# Interface edits in a nanobody directed at the IS66 accessory protein TnpB

The target is the bacterial IS66 family insertion sequence element accessory protein TnpB: MLITAPTRILVAREAVDFRKQIDGLAALCEVELRESPLDGTLFVFRNRRNTALKMLIWTHGGFLLLYKKLERGRFRWPEMSADRRRITSAELAALLEGIDLSRCRRLGRWNPKTGVESVRDTG

The starting binder is a nanobody: QVQLQESGGGLVQAGGSLRLSCAASERTVTIYSMGWYRQAPGKEREFVATISRDGKTNYADSVKGRFTISRDNAKNTVYLQMNSLKPEDTAVYYCAALVRYRGRFQAYWGQGTQVTVSS

Structure prediction before any mutation:
């Protein structure tokens, strides 16, 4: 049941209609985000009210869809100019706990390990 | 209704090369991402390589520099060129594709093709 470590984590800027399930979210990745949903990326989506999020990942020959709904409060969605933003595992953990990523940086406590020269060309 | 058919598997000596192909049977569909996965005996199926409709590629670390994924959109076909093969590459190789058919998106799998690398 352990999720395999994703190759990267991408957060979508726009809210998504949560009536969409696996196939609808995979389509969003390809058509709207122009990213492959089959390469082991963990995709993170929010509903319009920021009260729930869904995560989609292709692993072990199938899609896994994770759904978290808050009983109280709202997720603090990251700011971004593009359709999606790459985040770290630590940033995802903070997002899932309702922490505002911009305030973490402003407090100077968070060391964003945005992979400086990401090692995508290692081979 | 959409079928993916792999070909090109076989037996090869270590250090050799093979080229896998996977073609979609239906020509009226739009094929987005395509990819290759493999499963060795007693192990879970693992990611090998993907290519998006726009040609963006991604590879598992274990195959980088040795394998090359490519596609021919006119033929709805994806290829995997496998060079410098090792016994550890022995597995059944599966093709997968994200397909839009009659307004619906769905992932399809091929039946698999055996690749055996002898030492």
């Amino acid at each position: 049941m352990l999720i395999t470590a994703p190759t990267r984590i991408l957060v979508a800027r726009e809210a998504v209609d949560f009536r969409k399930q696996i196939d609808g979210l995979a389509a969003l990745c390809e058509v709207e985000l122009r990213e492959s949903p089959l390469d082991g990326t963990l995709f993170v989506f929010r509903n319009r009210r920021n009260t729930a999020l869904k995560m989609l990942i292709w692993t072990h020959g199938g899609f896994l869809l994770l759904y978290k709904k808050l009983e109280r409060g709202r997720f603090r969605w990251p700011e971004m100019s593009a359709d999606r933003r790459r985040i770290t595992s630590a940033e995802l953990a903070a997002l899932l706990e309702g922490i505002d990523l911009s305030r973490c940086r402003r407090l100077g406590r968070w060391n964003p390990k945005t992979g400086v020269e990401s090692v995508r060309d290692t081979g | 209704q959409v079928q993916l058919q792999e070909s090109g598997g076989g037996l090869v000596q270590a250090g050799g090369s093979l080229r896998l192909s996977c073609a979609a049977s239906e020509r009226t569909v739009t094929i987005y991402s395509m990819g290759w996965y493999r499963q060795a005996p007693g192990k879970e199926r693992e990611f090998v390589a993907t290519i998006s409709r726009d040609g963006k590629t991604n590879y598992a670390d274990s195959v980088k520099g040795r394998f090359t994924i490519s596609r021919d959109n006119a033929k709805n076909t994806v290829y995997l060129q496998m060079n410098s093969l090792k016994p550890e590459d022995t597995a059944v190789y599966y093709c997968a594709a994200l397909v839009r058919y009659r307004g619906r998106f769905q992932a399809y799998w091929g039946q698999g093709t055996q690749v055996t690398v002898s030492s």

Residues are numbered sequentially along each chain, not by an antibody scheme. All structures and outcomes here are computed predictions, and none has been checked by experiment.

The site on the target includes a helix bearing Ala26, Ala27, Glu30 and Val31, a loop containing Glu35, Ser36, Pro37, Leu38 and Asp39, and the strand residue Trp58. The nanobody meets it with all three binding loops (CDR1, CDR2 and CDR3) and with its framework residues Tyr37, Phe47 and Trp109. Every edit is to the nanobody, and each variant is made from and compared with the running best, initially the starting design.

1. Serine 33 to leucine in CDR1 is combined with threonine 50 to tryptophan in CDR2. Ser33 hydrogen-bonds to target Glu30 and Ser36 and touches Leu38, while Thr50 rests against target Leu38 and Asp39. Predicted binding is greatly reduced, and the edits are dropped. No reliable bound structure emerges; plausibly, the larger side chains crowd the target loop.

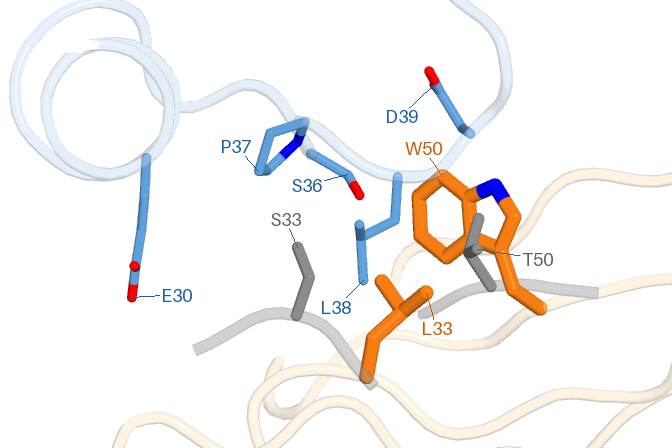
Serine 33 to leucine and threonine 50 to tryptophan, with old side chains gray, new ones orange, and target Glu30 and Ser36 through Asp39 blue. These views use one predicted model apiece and draw its polar contacts as dashes; some don't hold up in repeat predictions, and the text doesn't count them.

2. The only edit is serine 33 to lysine, replacing the small hydrogen-bonding partner of target Glu30 and Ser36. It is expected to hurt badly and is not kept. The nanobody cannot be placed with confidence. Although lysine could complement the charge of target Glu30, it is probably too long for this space.

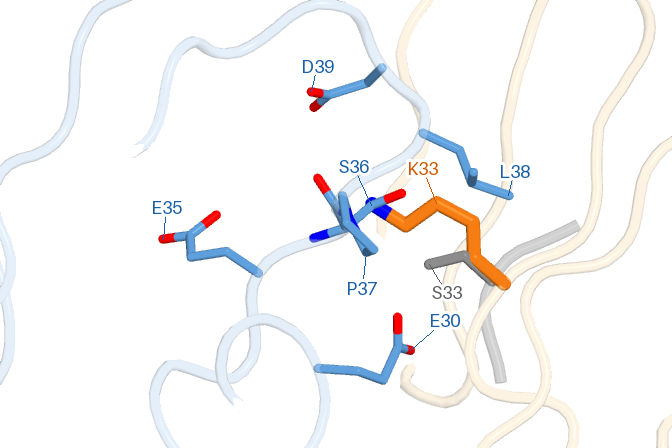
Serine 33 to lysine, overlaid on the earlier design's pose, beside target Glu30, Ser36 and Leu38.

3. Tyrosine 32 to isoleucine in CDR1 accompanies phenylalanine 105 to leucine in CDR3. Both rings lie on the target helix, the first against Glu30 and Val31 and the second against Ala27. The variant is predicted to bind more weakly and is set aside. Its contacts are uncertain, but smaller aliphatic side chains may cover the helix less well.

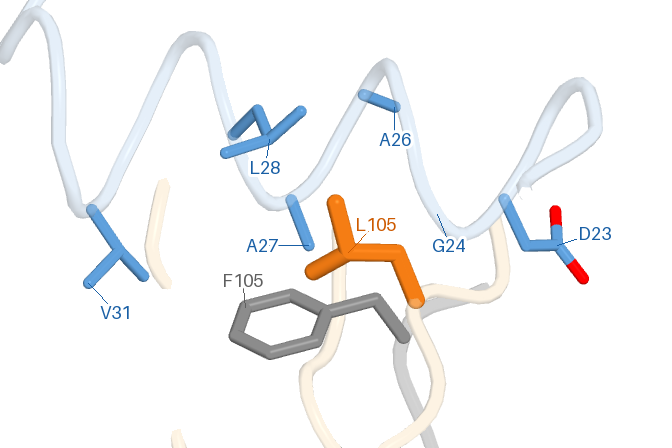
Phenylalanine 105 to leucine, overlaid on the earlier design's pose, near target Ala26, Ala27 and Val31.

4. This variant pairs serine 33 to valine with alanine 107 to isoleucine. Ser33 bonds to target Glu30 and Ser36, and Ala107 in CDR3 touches target Trp58. The modelled interface deteriorates sharply, so neither edit is retained. There is no dependable pose to inspect. Valine lacks serine's hydroxyl and both replacements add branched bulk, either of which could be costly.

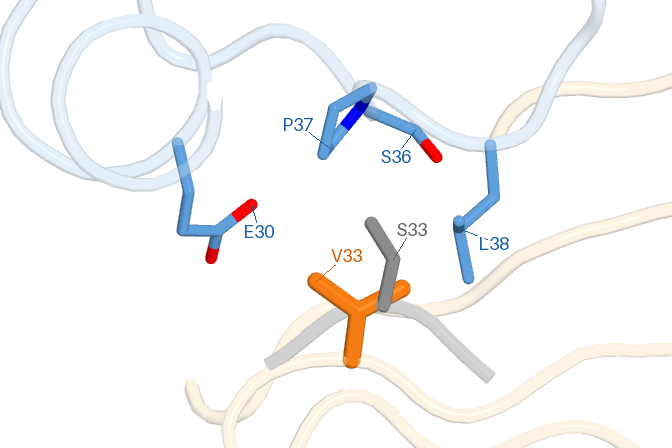
Serine 33 to valine, with target Glu30, Ser36, Pro37 and Leu38.

5. Tyrosine 32 to histidine and alanine 107 to phenylalanine alter, respectively, a contact with target Glu30 and Val31 and one with target Trp58. Predicted binding is reduced, and the starting design remains the running best. The bound arrangement is unresolved, leaving poorer helix coverage and crowding near target Trp58 as possible causes.

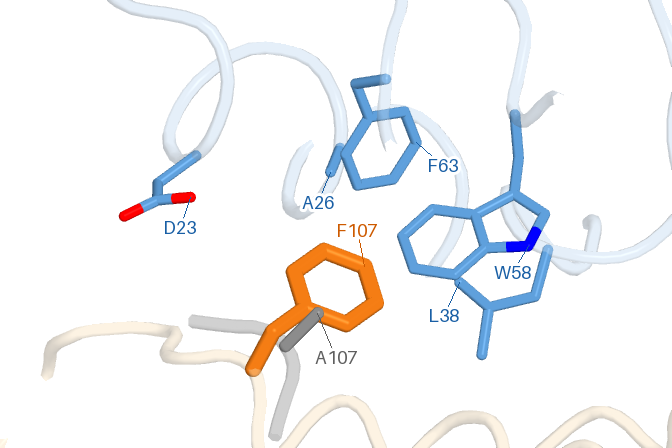
Alanine 107 to phenylalanine among target Leu38, Trp58 and Phe63.

6. Asparagine 58 to arginine in CDR2 comes with phenylalanine 105 to tyrosine. Asn58 lies against target Asp39, and Phe105 against target Ala27. The pair is predicted to boost binding greatly, and the variant becomes the running best. Arg58 forms a salt bridge with target Asp39 and touches target Arg8 despite their like charges, while Tyr105 keeps the existing helix contact. Elsewhere, binder Arg45 gains a hydrogen bond to target His60, and binder Tyr32 leaves target Val31. The salt bridge is a plausible source of the gain, although neither edit is tested alone.

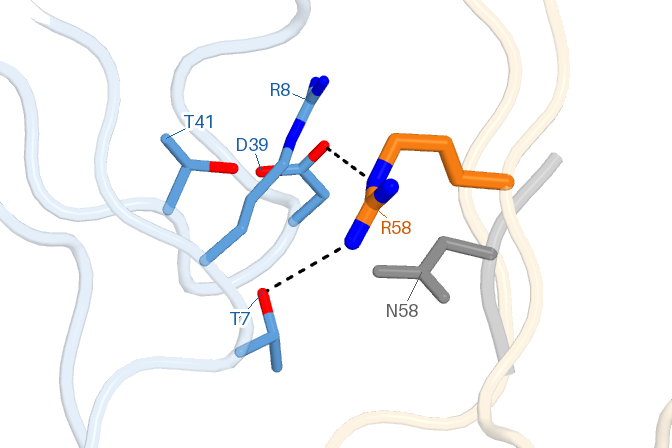
Asparagine 58 to arginine, with target Thr7, Arg8, Asp39 and Thr41.

7. The edits are tyrosine 32 to glycine and leucine 98 to asparagine. Tyr32 covers target Glu30, and Leu98 in CDR3 nestles among target Ala26, Pro37 and Leu38. The variant is predicted to bind far more weakly and is discarded. Asn98 hydrogen-bonds to target Glu30, which Gly32 only grazes, and binder Arg45 loses target His60. The new polar contact apparently cannot repay the lost nonpolar packing.

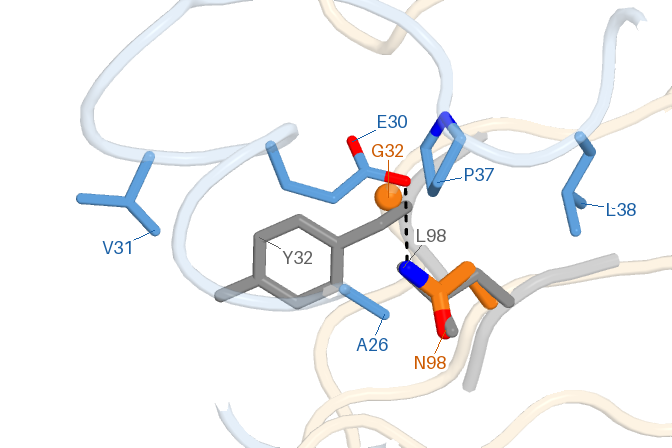
Leucine 98 to asparagine and tyrosine 32 to glycine, near target Glu30, Pro37 and Leu38.

8. Threonine 50 to isoleucine is joined by arginine 58 to serine. Thr50 touches target Leu38 and Asp39, and Arg58 makes its salt bridge to that same aspartate. The modelled interface deteriorates markedly, and the running best stands. Ile50 contacts target Ser36 and Leu38, while Ser58 scarcely reaches target Asp39. Both edits thus withdraw from the aspartate, which probably explains the loss.

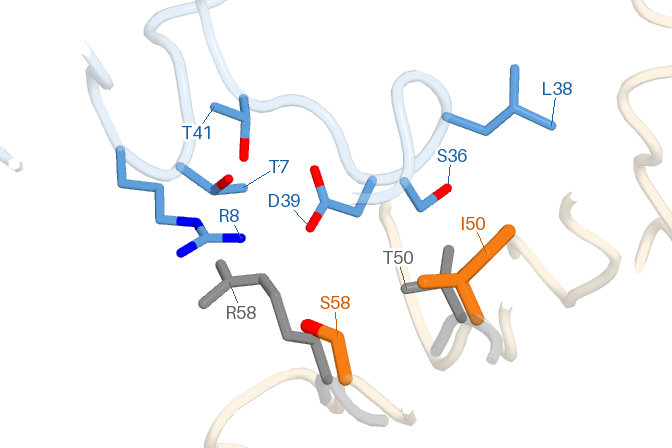
Threonine 50 to isoleucine and arginine 58 to serine, beside target Ser36, Leu38 and Asp39.

9. Tyrosine 105 to phenylalanine restores the original ring against target Ala27, while glutamine 106 to arginine changes a neighbour with no persistent target contact. Predicted binding is improved, and both edits are carried forward. Phe105 touches target Val31 as well as Ala27. Binder Leu98 gains contact with target Glu30, though binder Arg53 loses its backbone hydrogen bond to that residue. The less polar ring may suit this nonpolar patch. Arg106 finds no steady partner, so contacts do not explain any contribution it makes.

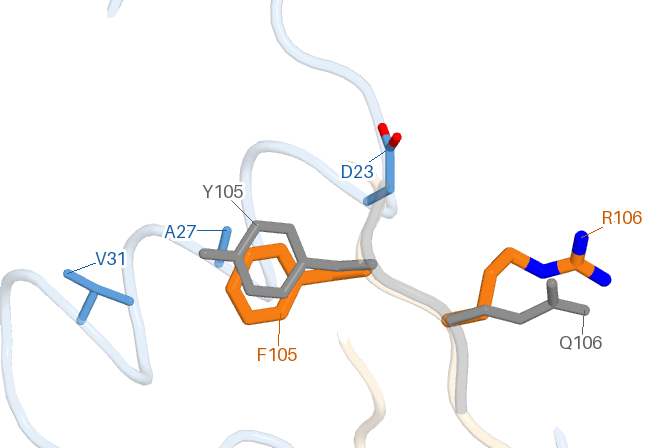
Tyrosine 105 to phenylalanine and glutamine 106 to arginine, with target Asp23, Ala27 and Val31.

10. Within CDR2, arginine 53 to lysine is paired with arginine 58 to serine. Arg53 only brushes target Glu30, whereas Arg58 pairs with target Asp39. Together the edits are expected to hurt considerably, and they are dropped. The Lys53 backbone hydrogen-bonds to target Glu30, and Ser58 touches target Asp39 without a salt bridge. Framework contacts with target Gly40 and Thr7 also vanish. As in variant 8, losing the charge pair is a likely cause.

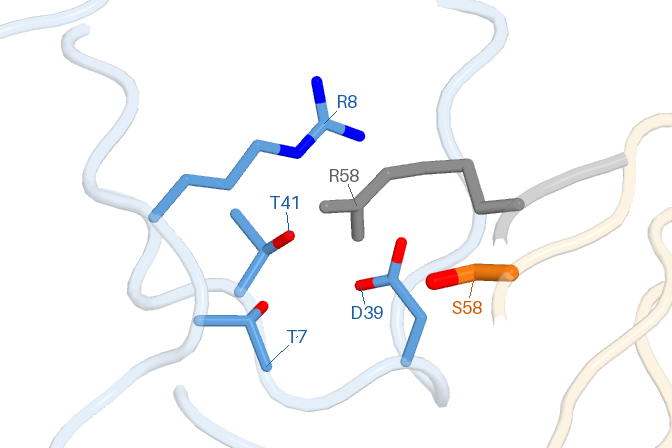
Arginine 58 to serine, near target Thr7, Arg8 and Asp39.

11. Serine 33 to aspartate and arginine 104 to histidine replace the partner of target Glu30 and Ser36 and a CDR3 residue that forms a salt bridge with target Asp23. They are predicted to diminish binding severely and are not kept. No trustworthy complex results. Aspartate would presumably repel target Glu30, and the mostly neutral histidine would be a poor substitute in a salt bridge.

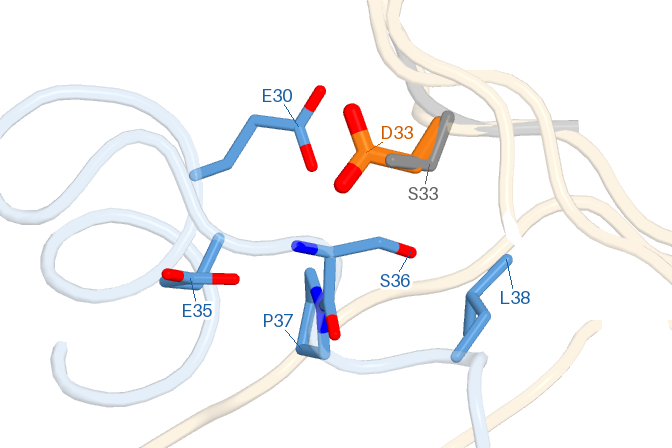
Serine 33 to aspartate, overlaid on the earlier design's pose, with target Glu30, Glu35 and Ser36.

12. A single edit, serine 52 to arginine, changes a CDR2 residue that has no lasting contact with the target. The variant is predicted to bind more tightly and becomes the running best. Arg52 forms a salt bridge with target Glu30, hydrogen-bonds to the target backbone at Glu30 and Arg34, and lies along Arg34, Glu35 and Ser36. Its length and charge seem to engage a surface that serine cannot reach, outweighing the loss of the bond from binder Ser33's backbone to target Glu30.

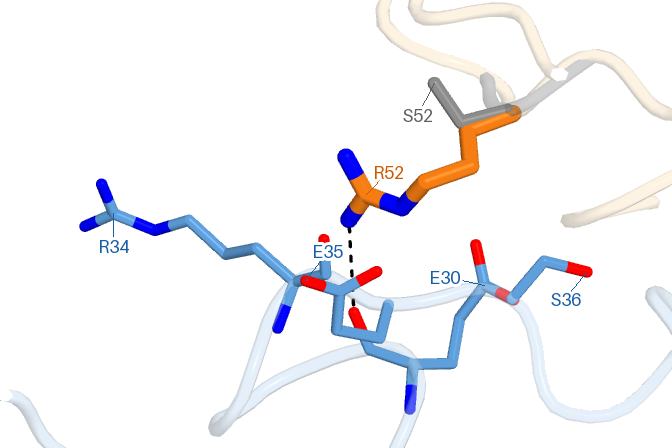
Serine 52 to arginine, with target Glu30, Arg34, Glu35 and Ser36.

13. Alanine 107 to proline alters a residue now resting on target Trp58 and Phe63. The edit is expected to hurt, and alanine stays. Pro107 keeps both aromatic contacts, but binder Trp109 loses its hydrogen bond to the backbone of target His60, and neither it nor binder Arg45 still packs against that histidine. Proline's constrained backbone may shift the adjoining framework.

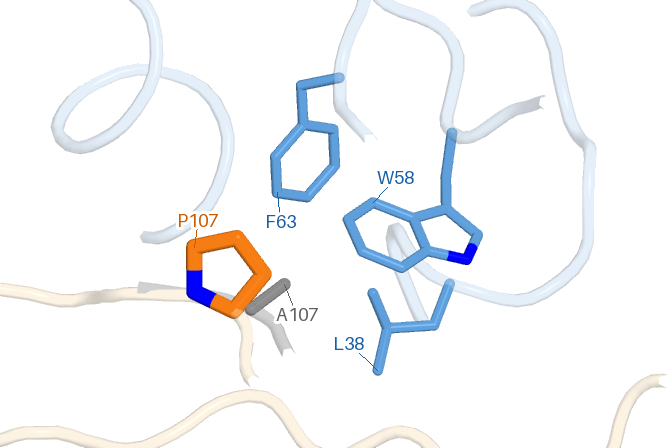
Alanine 107 to proline, beside target Leu38, Trp58 and Phe63.

14. Arginine 52 to threonine and arginine 58 to asparagine replace the salt-bridge partners of target Glu30 and Asp39, respectively. Predicted binding is much reduced, and both arginines are retained. Thr52 touches only target Ser36, and Asn58 hydrogen-bonds to target Asp39. The backbones of binder Ser33 and Arg53 regain bonds to target Glu30, but these seem poor compensation for the charge pairs.

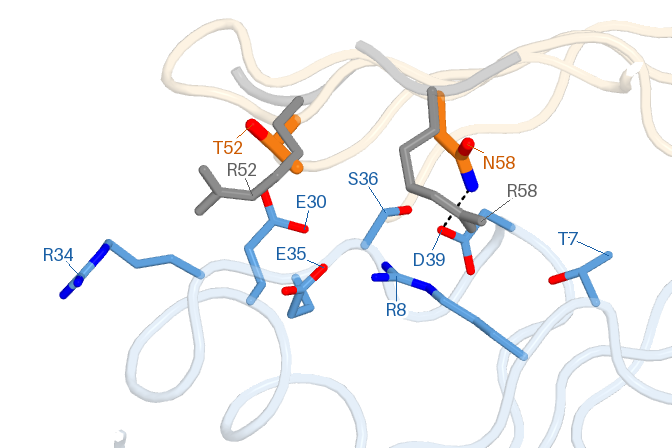
Arginine 52 to threonine and arginine 58 to asparagine, near target Glu30, Ser36 and Asp39.

15. Serine 33 to lysine recurs, now with binder Arg52 present. The serine still hydrogen-bonds to target Glu30 and Ser36 and touches Leu38. The modelled interface deteriorates drastically, and the edit is discarded. Once more the model finds no convincing placement, suggesting that the position remains too confined for lysine.

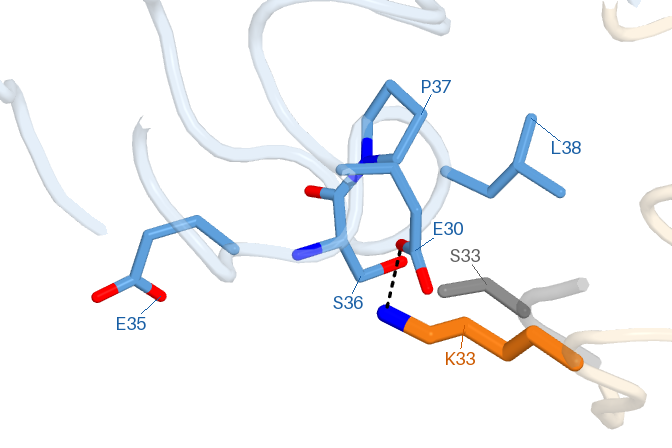
Serine 33 to lysine among target Glu30, Glu35, Ser36 and Leu38.

16. Arginine 52 to threonine is now combined with alanine 107 to serine. Arg52 spans target Glu30 and Arg34 through Ser36, and Ala107 meets target Trp58 and Phe63. The variant is predicted to bind more weakly and is set aside. Thr52 retains only target Ser36, and Ser107 only target Trp58, so both may contribute. The loss is milder than in variant 14, which hints that replacing Arg58 costs more than this change at position 107.

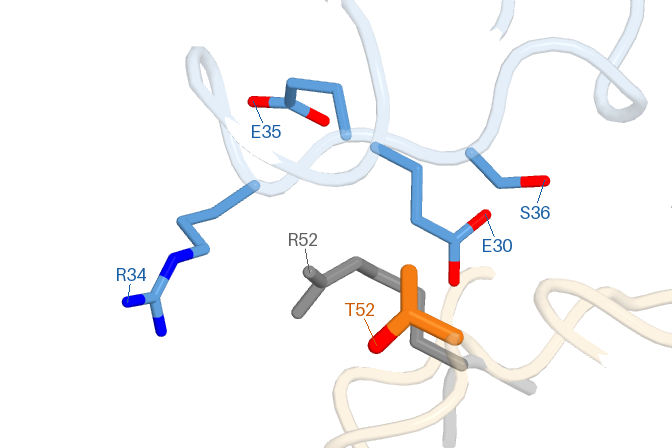
Arginine 52 to threonine, with target Glu30, Arg34, Glu35 and Ser36.

17. In CDR3, alanine 96 to lysine accompanies tyrosine 108 to proline. Ala96 sits against target Trp58, which Tyr108 contacts only lightly. The pair is predicted to diminish binding greatly, leaving the running best in place. The binding geometry is uncertain. A long, charged side chain may not fit beside the tryptophan, and proline may distort the base of the loop.

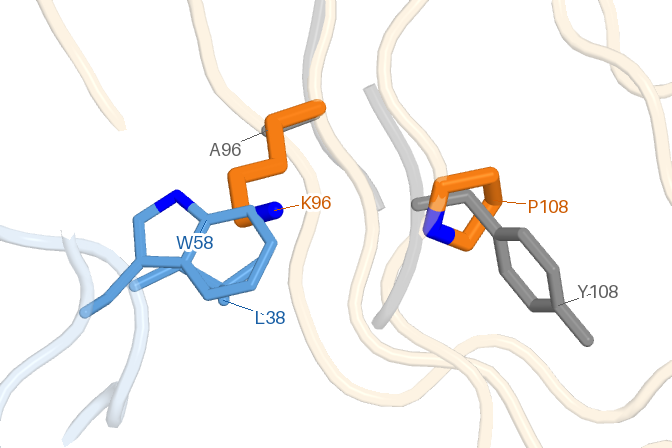
Alanine 96 to lysine and tyrosine 108 to proline, overlaid on the earlier design's pose, near target Leu38 and Trp58.

18. Arginine 52 to tyrosine is paired with leucine 98 to glycine. Arg52 engages target Glu30 and the following loop, while Leu98 lies among target Glu30, Pro37, Leu38 and Phe63. Predicted binding is sharply reduced, and the edits are not kept. New contacts cannot be assigned reliably, but tyrosine lacks the positive charge and glycine probably leaves a cavity.

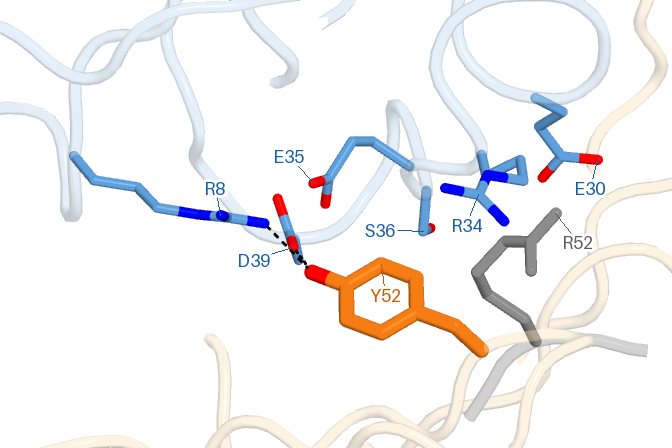
Arginine 52 to tyrosine, beside target Glu30, Arg34, Glu35 and Ser36.

The best design overall is variant 12: QVQLQESGGGLVQAGGSLRLSCAASERTVTIYSMGWYRQAPGKEREFVATIRRDGKTRYADSVKGRFTISRDNAKNTVYLQMNSLKPEDTAVYYCAALVRYRGRFRAYWGQGTQVTVSS

It differs from the start by serine 52 to arginine, asparagine 58 to arginine and glutamine 106 to arginine, with position 105 back at phenylalanine. It is predicted to bind far more tightly than the starting nanobody, and its interface is modelled with confidence.

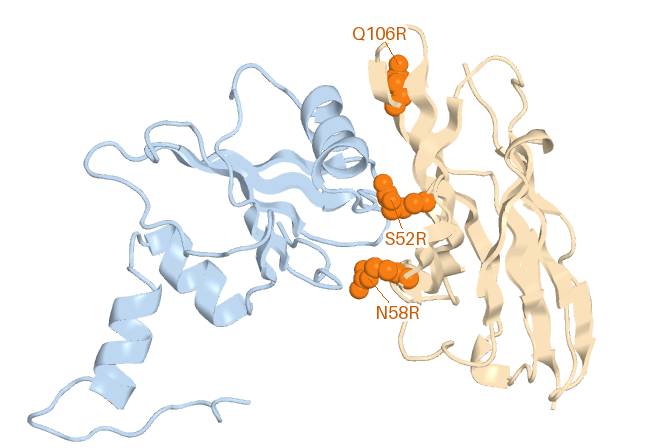
The whole final complex, with the target pale blue, the binder pale orange and side chains that differ from the start as orange spheres.

The predictions favor a binder that meets this target's acidic residues with long, positive side chains: Arg52 at target Glu30 and Arg58 at target Asp39, alongside Lys56 at target Glu35 and Arg104 at target Asp23. Only the benefit of Arg52 is isolated, although every variant that removes Arg58 fares much worse. Position 33, despite also facing target Glu30, appears to need a small, neutral hydrogen-bonding residue such as serine.

The predictions also favor keeping the nonpolar packing: leucine at 98 against target Pro37 and Leu38, aromatic rings at 32 and 105 on the target helix, and alanines at 96 and 107 beside target Trp58, supported by the unedited framework residues Tyr37, Phe47 and Trp109. They argue against lysine at 33 and proline at 107 directly. On the weaker evidence of paired edits, they also discourage other bulky or acidic residues at 33, large side chains at 96 or 107, and shortening or adding polarity to Leu98.